# Minibinder mutations against a bacterial SRPBCC family protein

The target was a bacterial SRPBCC family protein, or possibly one domain of it. Its site lay mostly on β-strands, mixing arginines with aromatic and aliphatic side chains. All structures and effects on binding were computed, not measured.

Target sequence: MAVRNVHVRHLPVDEDTAGTLIDSLAGPHDRLWPSREWPPMRFDRPLGVGAAGGHGPVRYRITGYAPGRWIRFRFTAPHGFDGFHEFAVQREDGRTSLHHLLSIHARGPARITWRVLWRPLHDALLEDCLDRAEEATTGAVREPARWSWRVRLLRALAERGSPIGSRRLREEAHESVQRVSRAHREARRPGSRCRQPGRQRP

Starting binder, 83 residues: MSLEEYNAIIAAVEDSGPVMYPIGDDGIKFNLQNRGTLTLSRDEGKAVLKIIEENFDAADRDEDKPASDAELTMYFALEEALN

The predicted pose of the binder on its target:
């Protein structure tokens, strides 16, 4: 089953500024990956071809890297994810955009698990990622992503199956659904306060 | 189209670049990062797409052959341009 999944955000900055977001991935000051709500992106070495890593159960290796412009990851897990995902900065009609492409030949059980499990989580993760990019470049998010009820359920099930995930969810519930959620529950555009990398609630 | 011709086309579209664009009625063009443009005729595009589909079907039937990044990229570009 051939899958093409695309997420795009226009950013009111030059290409070089947008490109710094790609180069920040998996680093100490990652400005692109939403590590508060999602498993962090990590690699066994600095960004470059041959680095192996991923986020949570999704594993991949860097197979292409043009600093400030493009990075490609070839999947090594989950099973049946035969393909890649990538970030690219592009110029469209004099405007900068940040693209994420997932392109796989979904094989075996992935033909079902992509639609039911991975796609809903992937779409939510990437929209949070693009919100983080917008915040990092403009100081605000015009239309903050909202997790569907299905996404919230799938995340809760995944965290219940992982001791680390369960602890993270409990910490968010105890310390401040109110703190993180105030920016995300109340408004699309709350003005000065950008959303923190953290769990959102509809 | 021969397997040798197919493999040469796939190798020319190595997975080193972010984007390929089908262009117009005068051919199907692929932007090869740092290497210029590959142009296929409509008939060459149809032949390549058919082989990619056969390779995907074979992989689904127990053949342990991963899809290349170039095959995936060309699949969607050719499907859009030809269909």
């Amino acid at each position: 089953m051939a899958v093409r999944n695309v997420h795009v955000r226009h950013l009111p900055v030059d290409e070089d500024t947008a490109g710094t977001l790609i180069d920040s991935l998996a680093g100490p000051h990652d400005r692109l990956w939403p590590s508060r709500e999602w498993p962090p992106m990590r690699f066994d070495r600095p960004l470059g071809v041959g680095a192996a890593g991923g986020h949570g159960p999704v594993r991949y290796r860097i197979t292409g890297y043009a600093p400030g412009r493009w990075i490609r990851f070839r999947f090594t897990a989950p099973h049946g994810f035969d393909g890649f995902h990538e970030f690219a900065v592009q110029r469209e009609d004099g405007r900068t955009s940040l693209h994420h492409l997932l392109s796989i030949h979904a094989r075996g059980p992935a033909r079902i698990t992509w639609r039911v499990l991975w796609r809903p989580l992937h779409d939510a993760l990437l929209e949070d990622c693009l919100d983080r990019a917008e915040e990092a470049t403009t100081g605000a998010v015009r239309e903050p992503a909202r997790w569907s009820w299905r996404v919230r359920l799938l995340r809760a099930l995944a965290e219940r199956g992982s001791p680390i995930g369960s602890r993270r969810l409990r910490e968010e519930a105890h310390e401040s659904v109110q703190r993180v959620s105030r920016a995300h529950r109340e408004a699309r555009r709350p003005g000065s306060r950008c959303r923190q990398p953290g769990r959102q609630r509809p | 189209m021969s397997l040798e011709e197919y493999n040469a086309i796939i190798a020319a579209v190595e997975d080193s670049g972010p984007v390929m664009y089908p262009i117009g009625d005068d051919g199907i063009k692929f932007n090869l990062q740092n290497r210029g443009t590959l142009t296929l005729s409509r008939d060459e595009g149809k032949a390549v797409l058919k082989i990619i589909e056969e390779n995907f079907d074979a992989a689904d039937r127990d053949e342990d052959k991963p899809a290349s990044d170039a095959e995936l990229t060309m699949y969607f570009a050719l499907e859009e341009a030809l269909n």

Each variant was built from the best design so far, called the reference, and compared with it. Mutations were carried forward only where stated. Residues belong to the binder unless marked as the target's.

1. D60->R and A67->I changed a helix 2 aspartate hydrogen-bonded to target H105 and a loop alanine with backbone hydrogen bonds to target R74 and D82. The predicted outcome was a large loss of affinity. The binder shifted and neither new residue held a contact, perhaps because the larger side chains did not fit.

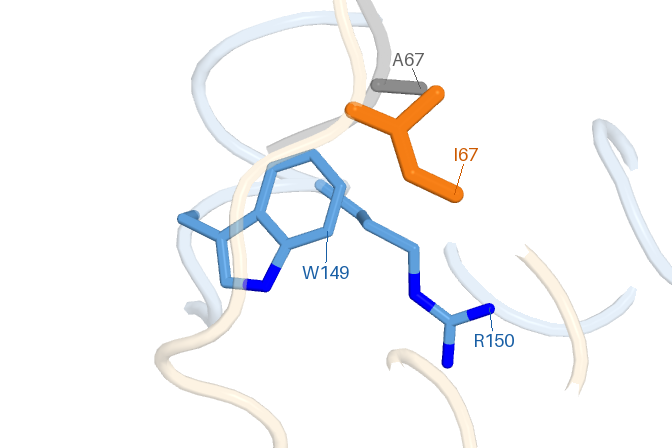
A67->I near target W149 and R150, with the old binder laid onto the new pose (old side chain gray, new orange, target residues blue). These views use one predicted model apiece and draw its polar contacts as dashes; only those that persist from model to model count as bonds in the text.

2. A67->S and L72->Q altered that alanine and a helix 3 leucine resting on target F84, I104 and H105. The variant was predicted to bind far worse. Both gained hydrogen bonds to target D82, and Q72 also bonded to the target H105 backbone, but these may not have repaid the cost of burying polar groups.

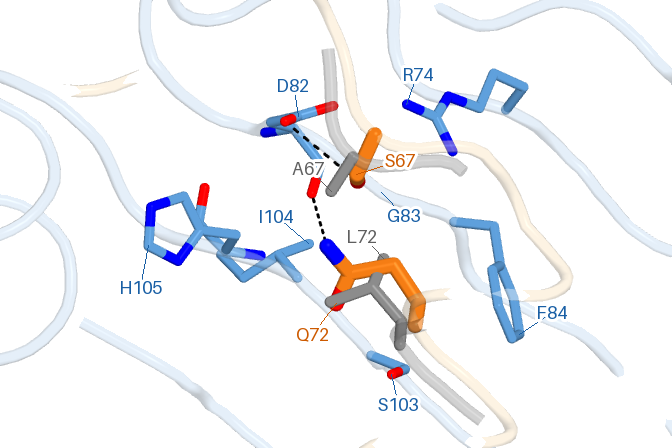
L72->Q and A67->S among target R74, D82, F84, I104 and H105.

3. P66->K replaced a loop proline that grazed target R74, D82 and R107, while E80->D shortened a helix 3 residue with no lasting contact. In modelled binding, the advantage went to the variant, which became the reference. K66 lay against target D82 and D80 formed a salt bridge with target R4; either charge pairing could have helped.

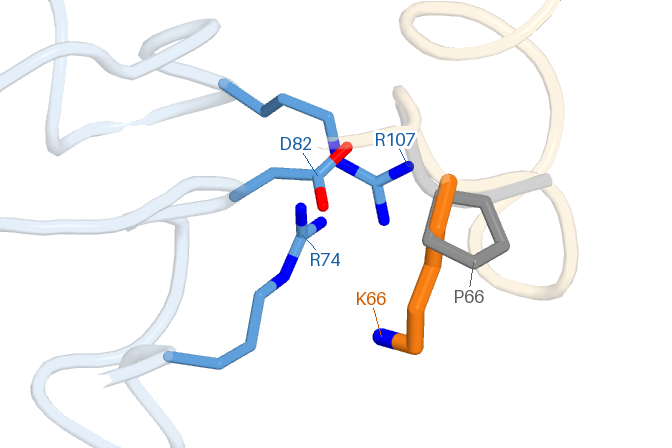
P66->K beside target R74, D82 and R107.

4. D60->E lengthened the partner of target H105, and K65->Y replaced a loop lysine with a backbone hydrogen bond to target R107. In the prediction, this looked like a step backward. Both bonds survived and E60 also packed against target H105, so the contacts did not explain the loss.

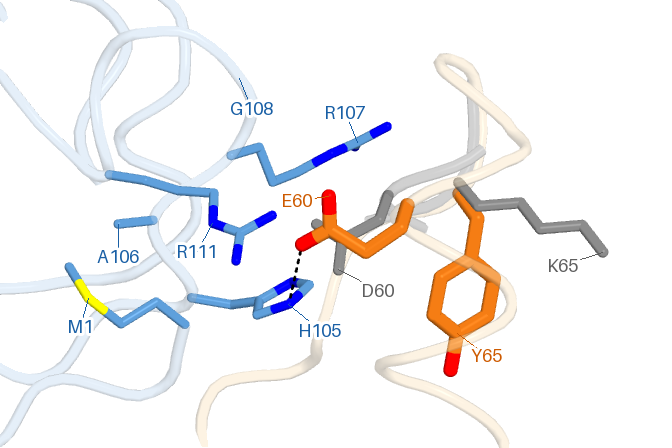
D60->E and K65->Y near target H105, R107 and R111.

5. D60->Y and Y75->E changed the residues meeting target H105 and A2, respectively. The binder ended up with far weaker predicted binding. It could not be placed reliably, leaving its contacts unknown, though a charged glutamate plausibly suited the target's alanine poorly.

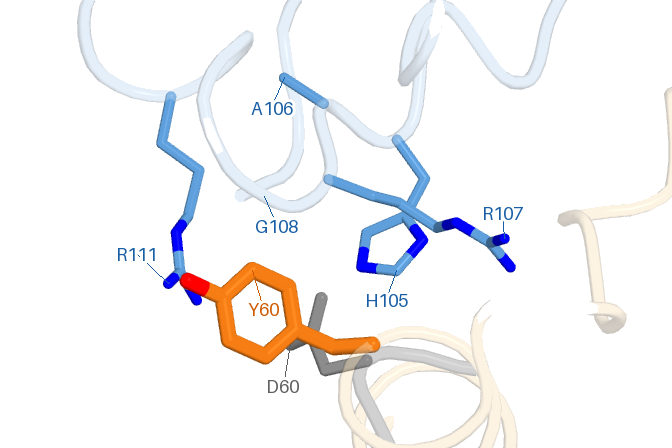
D60->Y near target H105, R107 and R111, with the variant laid onto the reference pose.

6. A59->S altered a helix 2 residue with a backbone bond to target R107, and K66->R altered the lysine against target D82. With both in place, the binder was expected to roughly match the reference, which stayed. New hydrogen bonds joined S59 to target R107 and E63 to target H79, but repulsion between R66 and target R107 may have offset them.

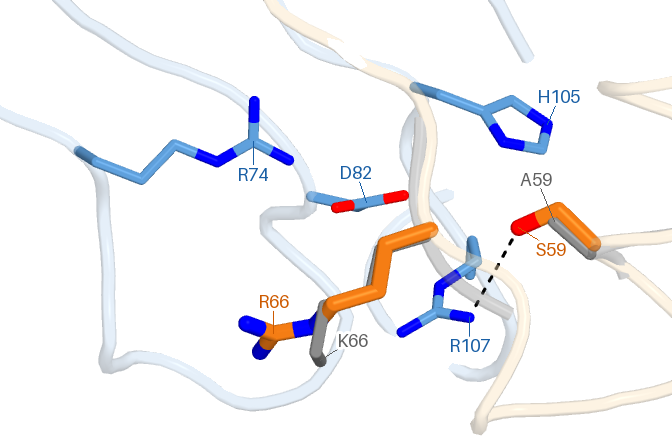
K66->R and A59->S with target R74, D82, H105 and R107.

7. F56->Q removed a helix 2 ring lying on target H105, and L72->T shortened the leucine against target F84, S103, I104 and H105. The computed result was a steep drop in affinity. No dependable pose emerged, possibly because two hydrophobic contacts had turned polar at once.

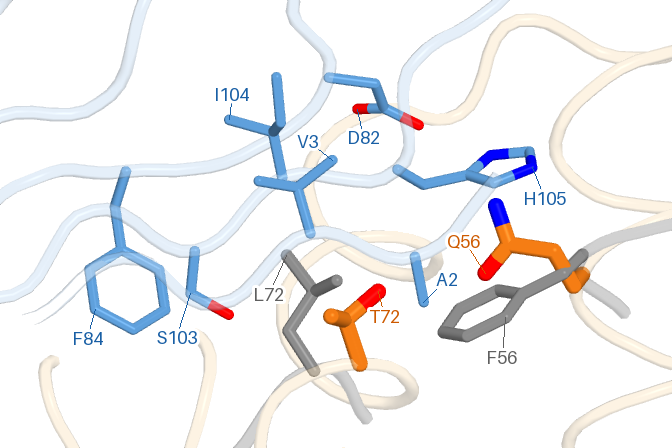
L72->T and F56->Q near target A2, F84, I104 and H105, with the variant laid onto the reference pose.

8. K65->Y and A67->Y changed loop residues with backbone bonds to the target, the first to R107 and the second to R74 and D82. The variant bound far worse in the model. The binder moved: Y67 leaned on target H105, while its bond and K66's packing to target D82 disappeared. Crowding at position 67 was a plausible cause.

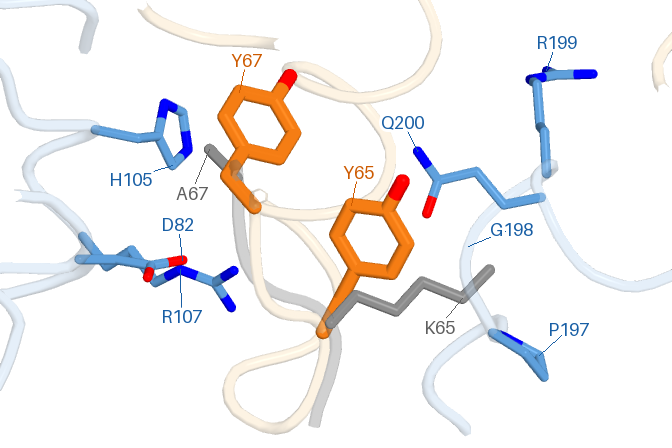
A67->Y and K65->Y near target D82, H105 and R107, with the old binder laid onto the new pose.

9. F56->M replaced the ring on target H105, and D69->E extended a helix 3 residue salt-bridged to target R72 and R74. Predicted binding favored the reference. E69 kept both bridges and added a hydrogen bond to target T63, but M56 lost the backbone bond to target H105, which may have mattered more.

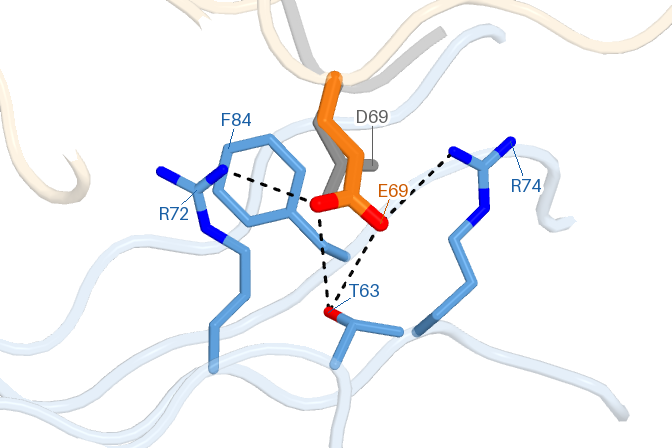
D69->E among target T63, R72, R74 and F84.

10. G17->A changed a loop glycine skimming target W70, and Y75->V changed the helix 3 tyrosine on target A2. Computationally, this looked like a long step backward. A17 remained peripheral, V75 held no contact, and D80 lost its bridge to target R4. Valine was probably too short to stand in for the ring.

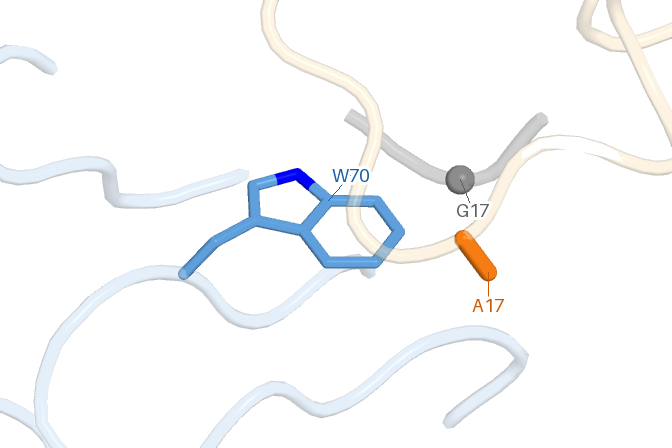
G17->A beside target W70.

11. P22->H in strand 1 and Q33->F in a loop replaced residues with no stable target contact. The binder ended up with better predicted binding and became the reference. H22 stayed unengaged, while F33 settled against target R69, W70 and Q90. N34 reached target W70, P18 moved from there to target A88 and Q90, and D80's salt bridge disappeared. The new aromatic packing was the likeliest reason, although F33 was not introduced alone.

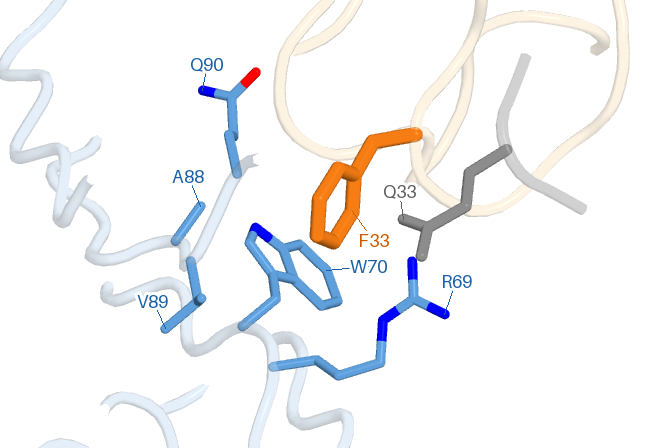
Q33->F near target R69, W70 and Q90, with the old binder laid onto the new pose.

12. D60->H changed the partner of target H105, and F76->P replaced a helix 3 ring covering target A2, V3, R4 and R201. With these mutations, the binder was predicted to fall far short of the reference. H60 made only glancing contacts and P76 retained just target R4. Proline offered less surface and may have distorted the helix.

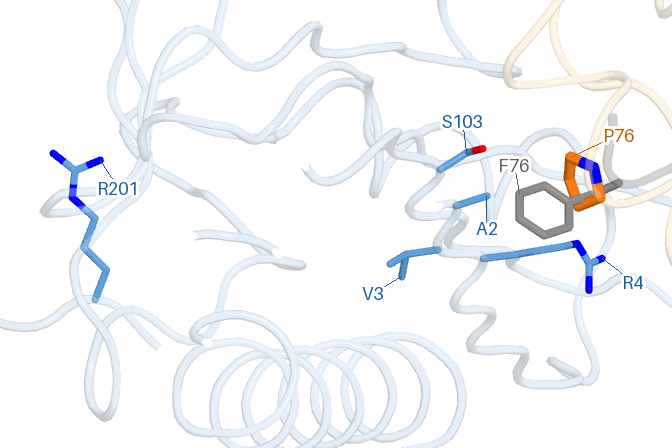
F76->P with target A2, V3, R4 and R201.

13. F33->M replaced the ring on target R69, W70 and Q90, and L72->Q replaced the leucine on target F84, I104 and H105. The prediction was a large loss of affinity. M33 only brushed its patch, and Q72 traded much of the packing for bonds to the target backbone, suggesting that both patches needed close nonpolar contact.

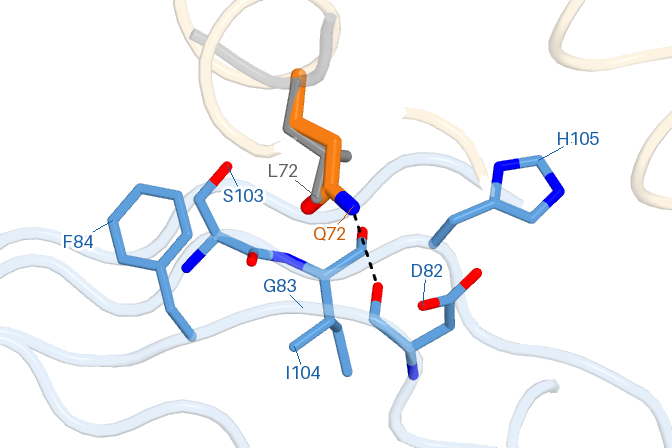
L72->Q among target D82, F84, I104 and H105.

14. D60->F and A67->Y put rings at positions bonded, respectively, to target H105 and to target R74 and D82. The variant was expected to bind much worse. F60 scarcely reached the target, Y67 held target D82 but lost target R74, and backbone bonds from F56, D62 and E63 vanished. The added bulk probably displaced the loop.

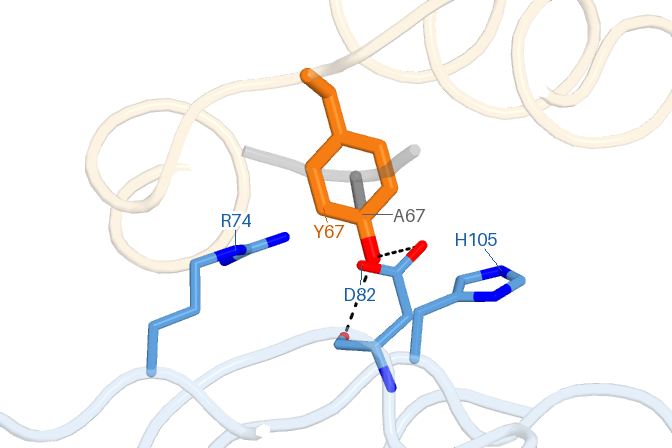
A67->Y beside target R74, D82 and H105.

15. F56->H altered the ring on target A2 and H105, and E79->D shortened a helix 3 residue salt-bridged to target R201. The modelled advantage lay with the reference. H56 kept only its packing on target H105 and D79 had no partner. A new bridge from D80 to target R195 apparently did not compensate.

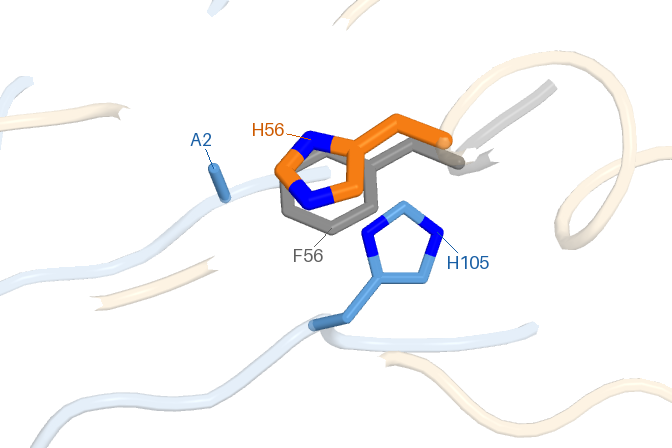
F56->H with target A2 and H105.

16. D60->L replaced the aspartate bonded to target H105, and E63->Q neutralized a loop residue with a backbone bond to target R107. Predicted binding looked like a wash, and the reference stayed. L60 nestled against target H105 and R107, perhaps balancing the hydrogen bonds lost at positions 56, 60, 62 and 63.

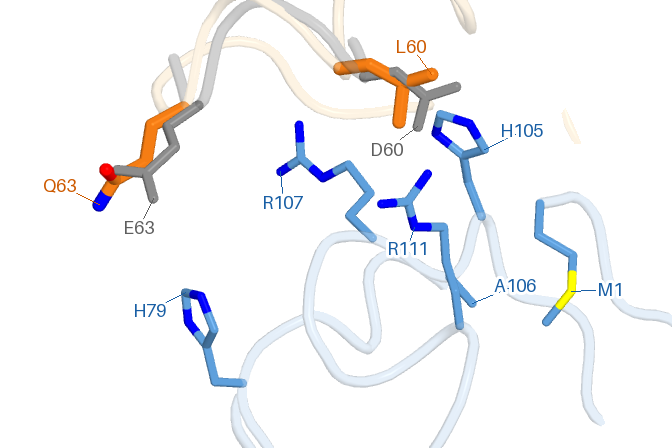
D60->L and E63->Q near target H79, H105 and R107.

17. P18->A changed a loop proline on target E86, A88 and Q90, and E63->D shortened the glutamate bonded to target R107. The binder ended up far weaker in the prediction. A18 moved to target W70, F33 and N34 lost packing, and D63 lost the backbone bond. Proline's rigidity may have kept the neighboring contacts aligned.

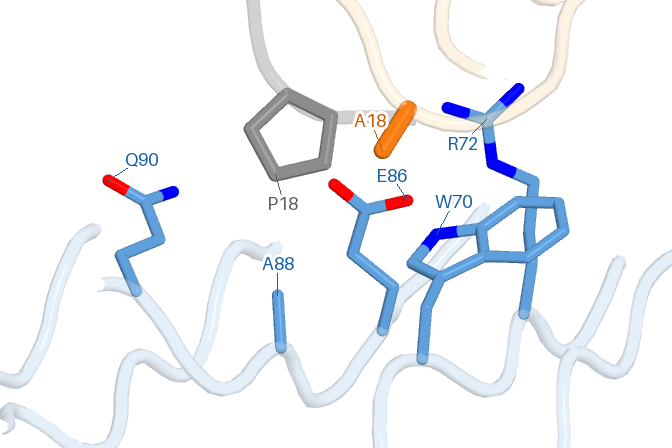
P18->A with target W70, E86, A88 and Q90.

The best design was variant 11, carrying P22->H, Q33->F, P66->K and E80->D. It was predicted to bind far better than the start, with a confidently modelled interface.

Final sequence: MSLEEYNAIIAAVEDSGPVMYHIGDDGIKFNLFNRGTLTLSRDEGKAVLKIIEENFDAADRDEDKKASDAELTMYFALEDALN

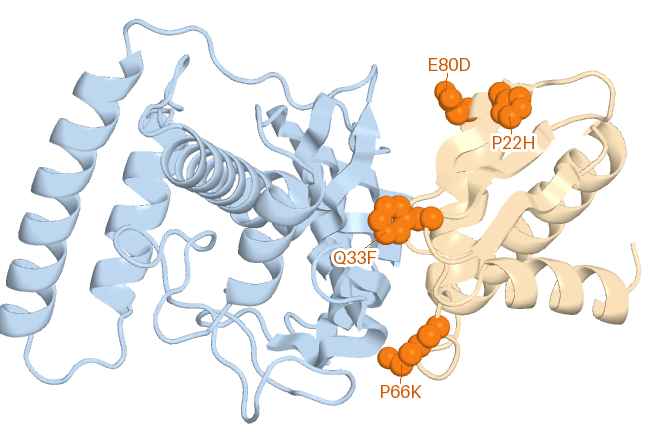
The final complex, with the target pale blue, the binder pale orange and side chains differing from the start as orange spheres.

Because mutations came in pairs, preferences at single positions were inferred. The predictions favored a hydrophobic center: F56 on target H105, L72 on target F84 and I104, and Y75 and F76 over the target's N-terminal strand. P18 and aromatic F33 covered a second patch around target W70 and Q90. Acidic D69 faced target R72 and R74, E79 reached target R201, and basic K66 met target D82.

The predictions also favored preserving the connecting loop's backbone bonds to target R107, R74 and D82, with a small residue at 67. Position 60 accepted leucine alongside E63->Q, so its hydrogen bond appeared replaceable. They disfavored variants with bulk at 67, polar residues at 72, alanine at 18, or loss of the phenylalanine or tyrosine at 33, 56, 75 or 76, even when new hydrogen bonds formed.